Researcher: The target is a DUF2087 domain-containing protein from Microbacteriaceae.

Target sequence: MTEESSISWRAVVAALANAEARRAYAHVVLGHDVADAPPKSVRQLERAGLIVADGDRFIADGSALRTLLRETAEESPQAGPERYLRRDGRVDRYPSKPDDRVELLGFIAAHVIAPDERLAEPELNERLLRFDEDTARLRRHLVDYGVLSRTPSGSEYALSPAGEFSPH

Starting binder: DDEEEEEAERLRRYIIYLYYYLLFAFRRRRRGGGRASERARELMRRLISIMAFFYYNGPKSMSLKELREIASELKSIVREVRRLQ

The two are predicted to dock like this:
């Protein structure tokens, strides 16, 4: 039994469940100073491997989190949205849980449209075909769940902007 | 407030999209070493750190300000990755 190995997912979860430690971690991730953070919160983050001392500062070292993610993923052969895809890359099923559905649809959109692209429907359908033979169904899911939007003219599709698009 | 929550929902979807967009952009880069590859690896480490915070902190518990900062950081990474191409 090795409760205090170098990296523990329980320690990571415990640190991030604490609001003060979570805020301190966010500041380190964003490159901010942590001088105002409680010392015990900083120590908790360091013990969990979420931050590492770098001279007089801390940096957020992602290696511990990558190790934990790899260990968790090896208990499950697939993690994330790929578990909803067949071996040929096409959607096997659309998840019923909303968070999982948004994840899958974001994954698909990232393959088929760039942040600043506008696509006519035939081009969008061509790109979607690799994910679903029923491209109209997939396209409807992308629009209904707010991942893509039709332009006001109705002739093109674009990534739904975070509150920037003014409706006509 | 319903308008703030709708904006937060849109930002969370946008952040998830940008994450996968960047992962795929990094994967498409097959060219080897040099300064461009070193910069891409640094950008990848930044991406992973930001997304670890996003997923494990609980995206639905984040403030609108925090979500905007994450989206801004990810957009900055998108711009830098595009310069490397």
């Amino acid at each position: 039994m090795t409760e205090e190995s170098s990296i523990s997912w329980r320690a990571v979860v415990a640190a991030l469940a604490n609001a003060e430690a979570r805020r301190a971690y966010a500041h380190v991730v964003l490159g901010h100073d942590v001088a105002d953070a409680p010392p015990k919160s900083v120590r908790q983050l360091e013990r969990a491997g979420l931050i590492v001392a770098d001279g007089d500062r801390f940096i957020a070292d992602g290696s511990a989190l990558r190790t934990l993610l790899r260990e968790t993923a090896e208990e499950s052969p697939q993690a994330g949205p790929e578990r909803y895809l067949r071996r040929d890359g096409r959607v096997d099923r659309y998840p019923s849980k909303p968070d999982d559905r948004v994840e899958l649809l974001g994954f698909i959109a990232a393959h088929v449209i760039a942040p600043d692209e506008r696509l006519a429907e035939p081009e969008l359908n061509e790109r979607l075909l690799r994910f679903d033979e029923d491209t109209a169904r997939l396209r409807r899911h992308l629009v209904d769940y707010g991942v893509l939007s039709r332009t006001p003219s109705g002739s093109e599709y674009a990534l739904s902007p975070a509150g920037e698009f003014s409706p006509h | 407030d319903d308008e703030e929550e709708e904006e937060a929902e849109r930002l969370r979807r946008y952040i998830i999209y940008l994450y996968y967009y960047l992962l795929f952009a990094f994967r498409r880069r097959r060219r080897g070493g040099g300064r461009a590859s070193e910069r891409a690896r640094e950008l990848m480490r930044r991406l992973i750190s930001i997304m670890a915070f996003f997923y494990y902190n609980g995206p639905k518990s984040m403030s609108l300000k925090e979500l905007r900062e994450i989206a801004s950081e990810l957009k900055s990474i998108v711009r830098e990755v595009r310069r490397l191409q």

Modeller: All structures and binding effects here are computed predictions, not measurements.

Researcher: Would swapping the starting binder for E9K/S37L/K65G improve predicted binding?

Modeller: No, it's a lateral change. None of these positions, spread over the binder's three helices, holds a steady target contact before or after. The pose shifts without apparent benefit, and the starting design remains the current lead.

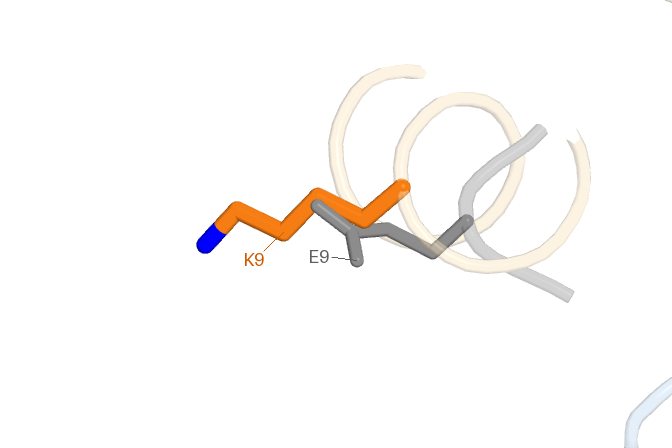
E9K, with no target residue near enough to draw; close-ups show old side chains in gray, new ones in orange and target residues in blue. Throughout, dashed lines are the polar contacts of just the one model drawn; the text goes by what most predictions agree on, which may be fewer bonds.

Researcher: Is I48K/M62F predicted to be better, worse or the same?

Modeller: Worse. Neither position, in helix 2 and the following loop, steadily touches the target in either version. The binder shifts and its R13 loses contact with target G146, but the contacts don't reveal which change is responsible.

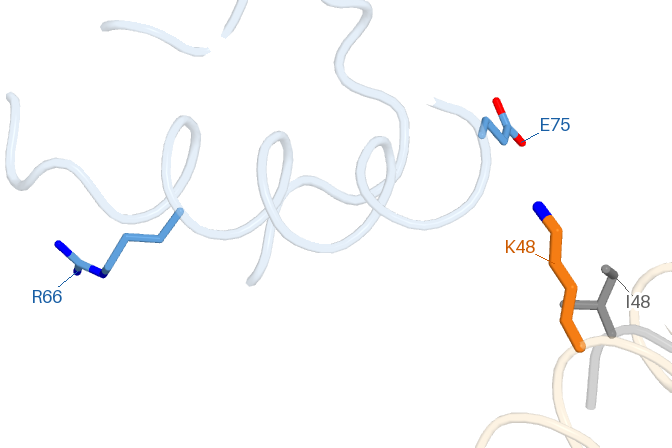
I48K beside target R66 and E75.

Researcher: Would Y19K/L47T outcompete the current lead?

Modeller: Yes, the prediction is that it would, and it becomes the current lead. Y19 in helix 1 has no steady partner, whereas the positively charged lysine forms a salt bridge with target E103. Position 47 stays out of contact. The bridge is the likely explanation, though the changes aren't tested separately.

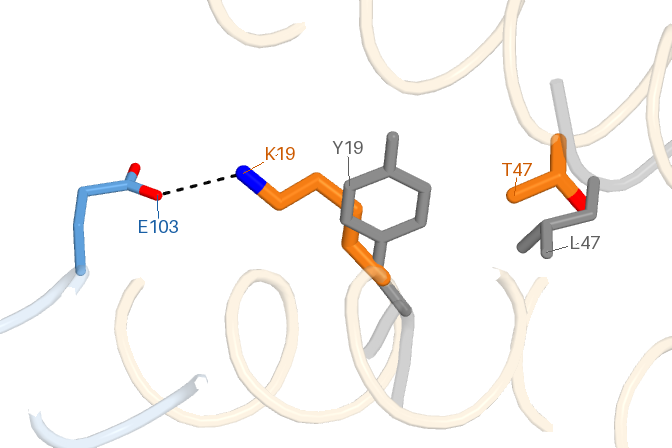
Y19K/L47T with target E103.

Researcher: Quick check on Y14F/F24L: gain, loss or wash?

Modeller: A predicted gain, so both changes carry forward. In helix 1, Y14 only grazes target L159, while phenylalanine, lacking the hydroxyl, rests against target P161. Leucine at 24 keeps target A110 and H111 but gives up F107. The pose shifts, bringing binder K75 and V78 against target F165. That added nonpolar contact may help, but neither change can take sole credit.

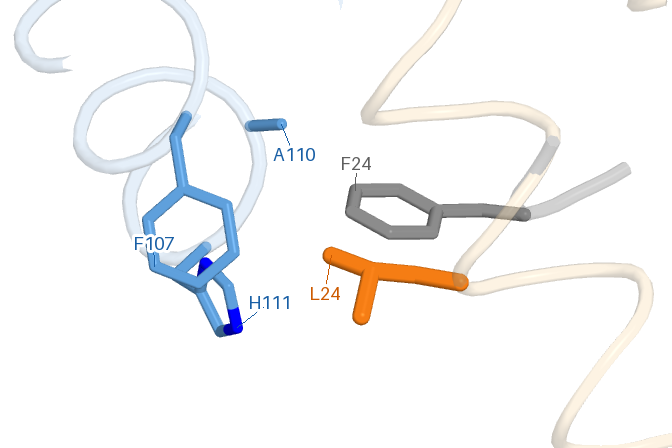
F24L with target F107, A110 and H111.

Researcher: Would moving to Y17F/Y21M improve things?

Modeller: No, it's a large predicted setback. Binder Y17 lies against target A109, A110, P115 and L159 and hydrogen-bonds to the backbone of I113. Phenylalanine loses that bond and P115. One helical turn along, methionine keeps target P115 but loses Y21's contact with A114. I infer that this target loop suits the paired tyrosines.

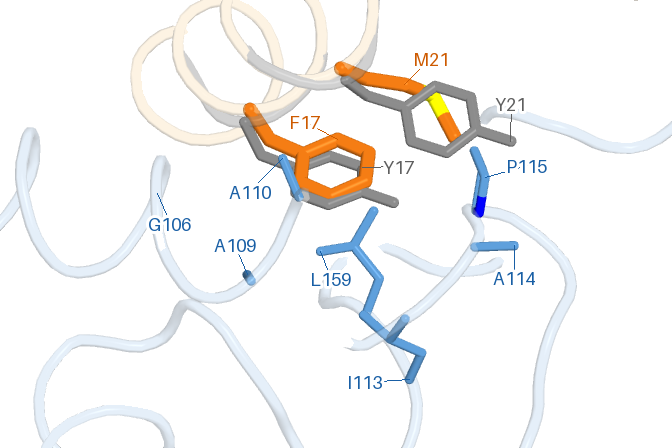
Y17F/Y21M with target A109, A110, I113, A114, P115 and L159.

Researcher: How does E7D/R13Q/Y21R compare: better, worse or the same?

Modeller: Far worse in the prediction, with no dependable placement of the binder. Its E7 has no steady contact to lose, but its R13 touches target V102, Y145 and G146, bonding to Y145's backbone. Y21R puts a charge where a ring covers nonpolar target A114 and P115. That could be costly, though the effects can't be separated.

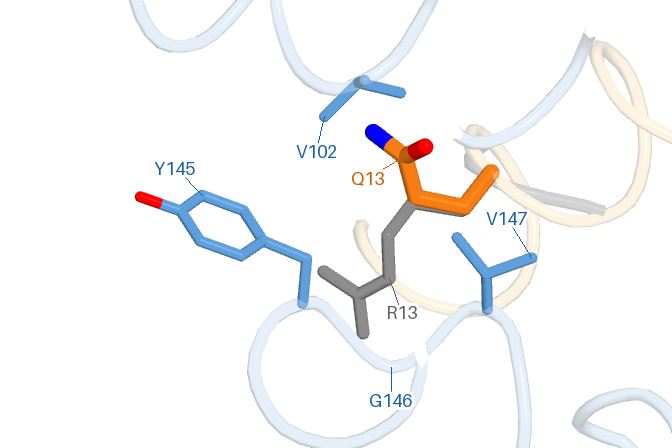
R13Q laid onto the earlier design's pose, with target V102, Y145, G146 and V147.

Researcher: Would R13I/Y21F/R82I beat the current lead?

Modeller: No, it's expected to lose. Isoleucine at 13 trades arginine's contacts, including the backbone bond, for target V147. Binder F21 still covers target A114 and P115. In helix 3, R82I removes a salt bridge to target D116. The lost polar interactions may matter, but no single cause is isolated.

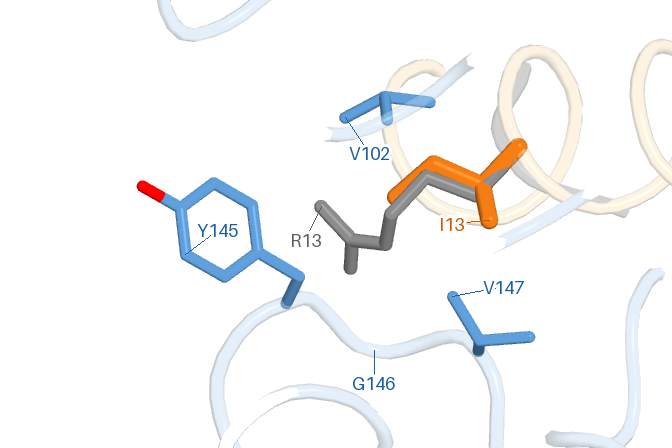
R13I with target V102, Y145, G146 and V147.

Researcher: And L11I/Y21G/R30E: gain, loss or wash?

Modeller: A large predicted loss, and the model can't settle on a pose. Binder L11 and loop residue R30 only brush target E164 and A73, respectively. Y21G is my main suspect, since glycine removes the ring covering target A114 and P115 and tends to destabilize helices.

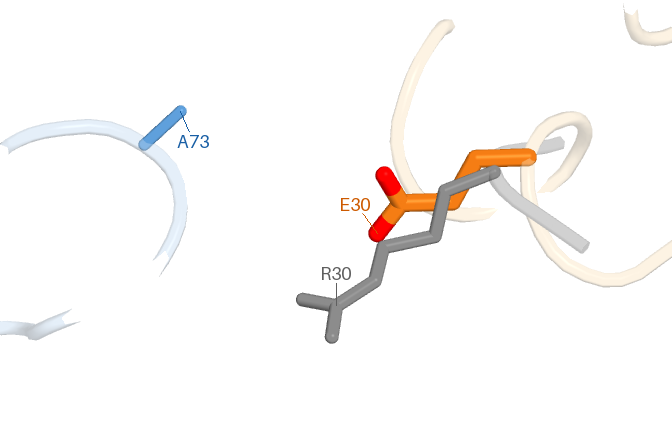
R30E laid onto the earlier design's pose, with target A73.

Researcher: Would Y20T/I48M/Y56M be a step up?

Modeller: No, a major predicted setback, with no reliable pose. Binder Y20 sits against target P81, G106 and F107 and hydrogen-bonds to E103, a span threonine is probably too short to cover. In helix 2, I48 grazes target L69 and Y56 touches target L16 and R22, so those changes may contribute too.

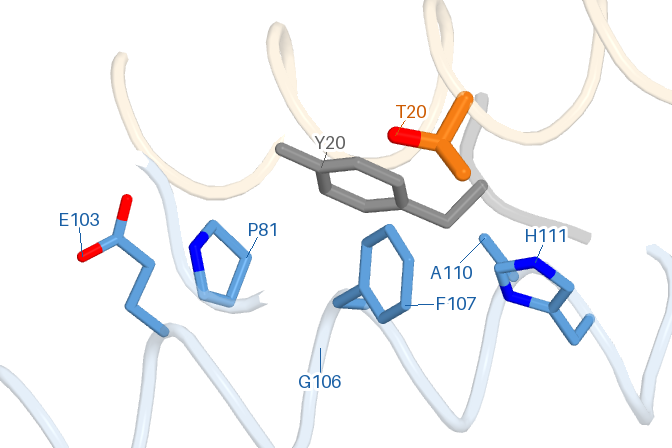
Y20T with target P81, E103, G106 and F107.

Researcher: Is E9K/R13A/K75M better, worse or the same?

Modeller: Better, by prediction, and it becomes the current lead. Binder K9 now brushes target D144 and Y145. Alanine at 13 gives up arginine's contacts and touches target V147, so that backbone bond is evidently dispensable here. In helix 3, methionine at 75 keeps target F165 and adds P115, plausibly suiting those rings better than charged lysine does. As the pose shifts, binder R10 reaches target S160, and binder A71 replaces V78 against target F165. The credit belongs to the combination.

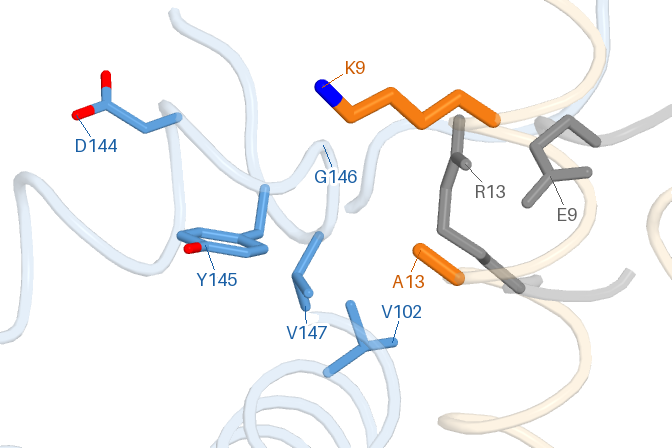
R13A and E9K with target V102, D144, Y145, G146 and V147.

Researcher: Would R45K/A71F outcompete the current lead?

Modeller: No, it's predicted to lose. Lysine at 45 in helix 2 drops arginine's contact with target L69. Phenylalanine at 71 touches target F165, as alanine already does, and the pose shifts. Either the lost contact or the extra bulk might be responsible.

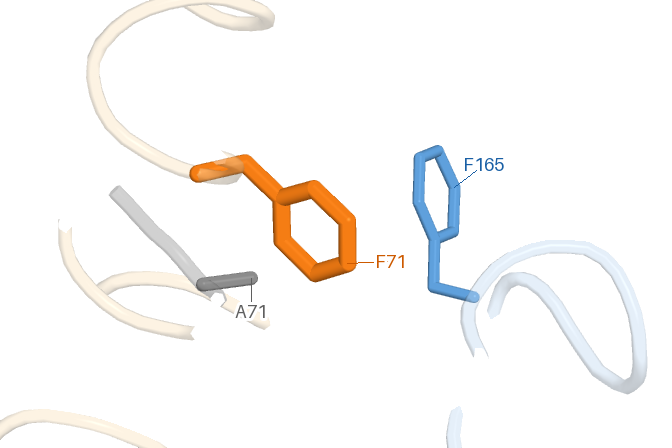
A71F with target F165.

Researcher: Quick check on L11P/I16L/A71L?

Modeller: A heavy predicted loss, with no trustworthy pose. Binder L11 has no steady contact now, but proline there could disrupt helix 1, which carries much of the interface. The other changes reshape I16 against target E103 and enlarge A71 against target F165, so proline isn't the only candidate.

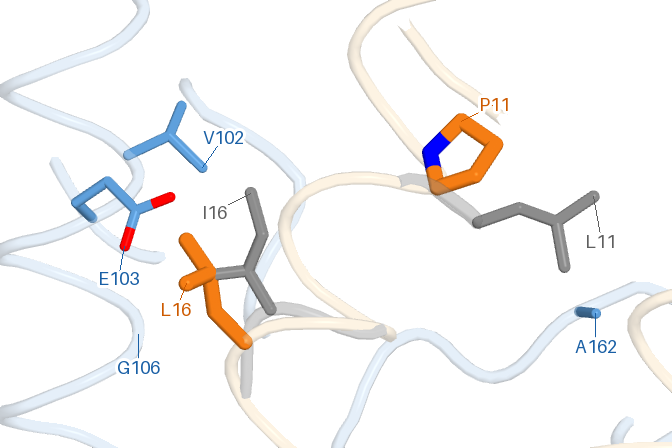
I16L and L11P laid onto the earlier design's pose, with target V102, E103, G106 and A162.

Researcher: Would switching to Y17R/R30P help?

Modeller: No, it's a large computed setback. Arginine at 17 keeps target L159 and finds G106, V147 and the S160 backbone, but abandons A109, A110, P115 and the I113 bond. The binder shifts, and its R10, A13 and I16 lose their contacts. R30P loses only a glancing touch on target E74, though it could also alter the loop. I infer that the new contacts don't replace tyrosine's fit.

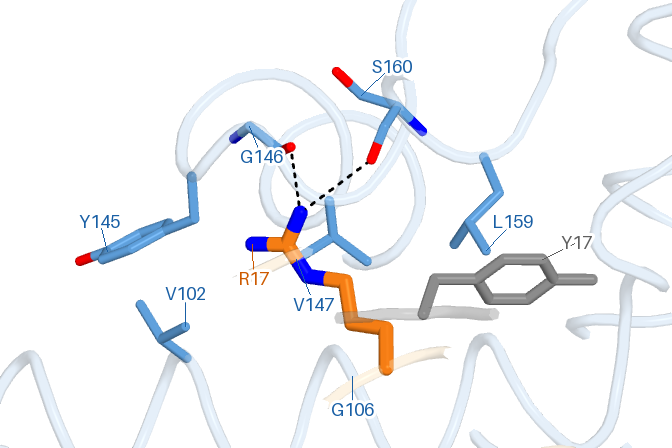
Y17R with target G106, V147, L159 and S160.

Researcher: Is L24I/R27N better, worse or the same?

Modeller: About the same in the prediction, so the current lead stays. Isoleucine touches target A110 and H111 just as leucine does, and binder position 27 has no steady partner either way. Helix 3 picks up contacts near the target's C-terminus without evident benefit.

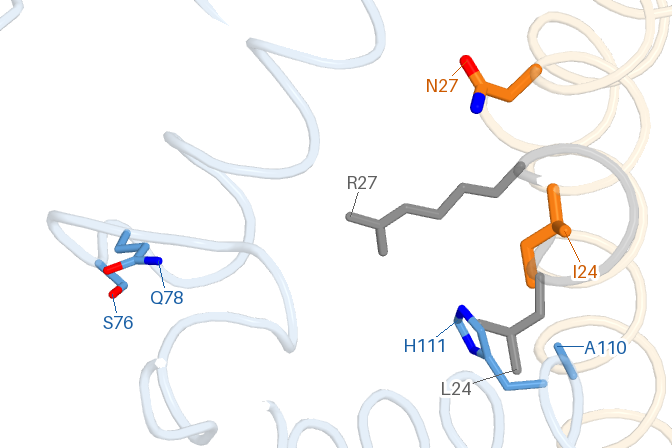
L24I/R27N with target S76, Q78, A110 and H111.

Researcher: Would L23V/R27Q/I48Y outcompete the current lead?

Modeller: Plausibly not; they're modelled as evenly matched. Binder positions 23 and 27 stay out of steady contact. Tyrosine at 48 loses isoleucine's contact with target T72, which suggests that contact contributes little.

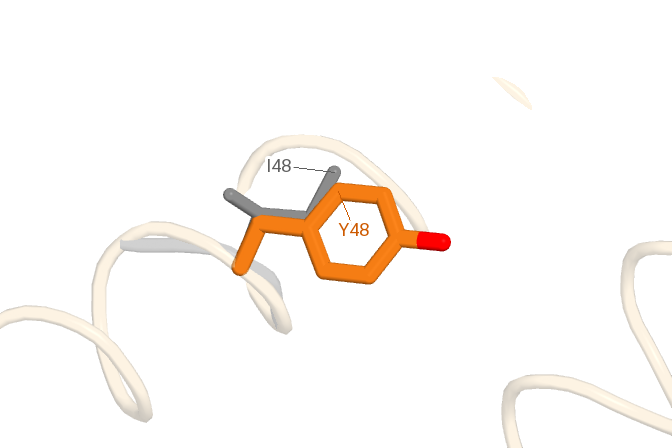
I48Y with the old binder laid onto the new pose and no target residue near enough to draw.

Researcher: R27K/Y56F: gain, loss or wash?

Modeller: A predicted wash. Binder position 27 again has no steady partner. Phenylalanine at 56 loses tyrosine's contact with the target's R10, so this part of helix 2 seems peripheral.

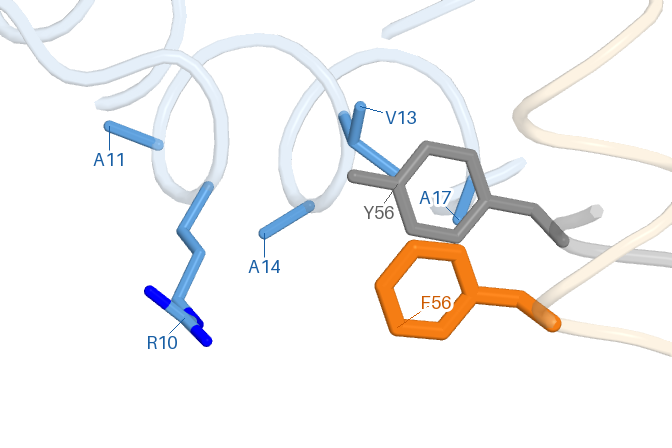
Y56F with target R10, A11, V13, A14 and A17.

Researcher: Would swapping in F14S/I48E be an improvement?

Modeller: No, it's predicted to be a lateral change. Binder F14 lies against target L159, P161 and F165, while serine instead hydrogen-bonds to the target's S160 backbone, perhaps compensating for the lost packing. Glutamate at 48 loses target T72, again without apparent cost.

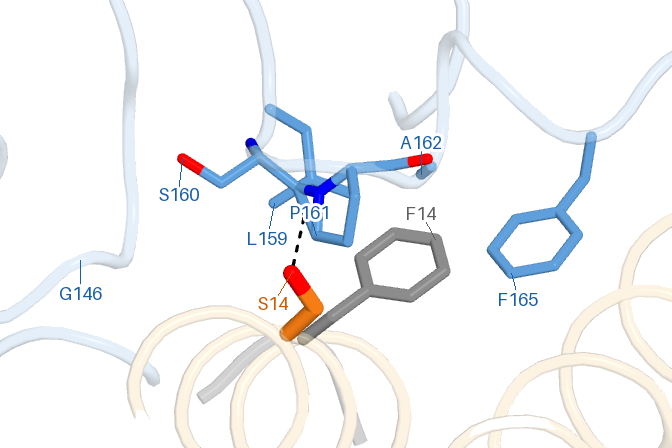
F14S with target L159, S160, P161 and F165.

Researcher: Which design comes out best overall?

Modeller: The one carrying Y19K/L47T, Y14F/F24L and E9K/R13A/K75M. It's predicted to bind far better than the start, with a confidently modelled interface.

Final binder: DDEEEEEAKRLRAFIIYLKYYLLLAFRRRRRGGGRASERARELMRRTISIMAFFYYNGPKSMSLKELREIASELMSIVREVRRLQ

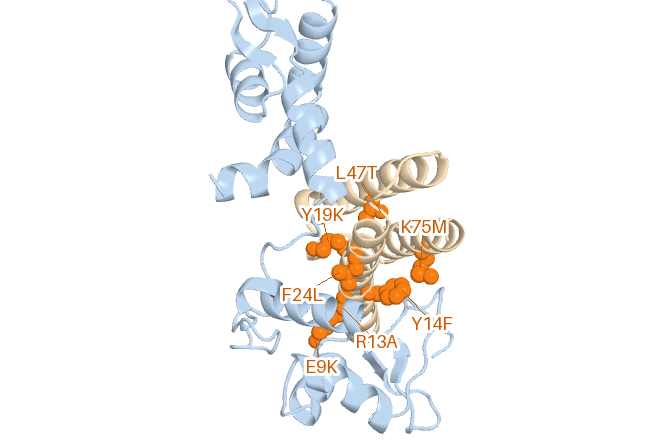
The final complex, with the target pale blue, the binder pale orange and side chains that differ from the start as orange spheres.

Researcher: What does this target want from a binder?

Modeller: The predictions favor an intact helix 1 presenting three tyrosines: Y17 bonding to the target's I113 backbone, Y20 bonding to target E103 beside F107, and Y21 covering target A114 and P115. Every variant replacing one fares worse, though always alongside other changes.

Around them, the favored design pairs positive charges with the target's acids: binder K19 with E103, K60 with D99 and R82 with D116. It also places small A13 against target V147, and A71 and M75 against target F165. Binder position 24 accepts leucine or isoleucine, position 14 accepts a nonpolar ring or a hydrogen-bonding serine, and positions 27, 48 and 56 tolerate several substitutions, though some appear in losing combinations.

The predictions argue against replacing the three tyrosines and, more tentatively, against proline or glycine within helix 1, extra bulk at 71 and removing the R82 salt bridge.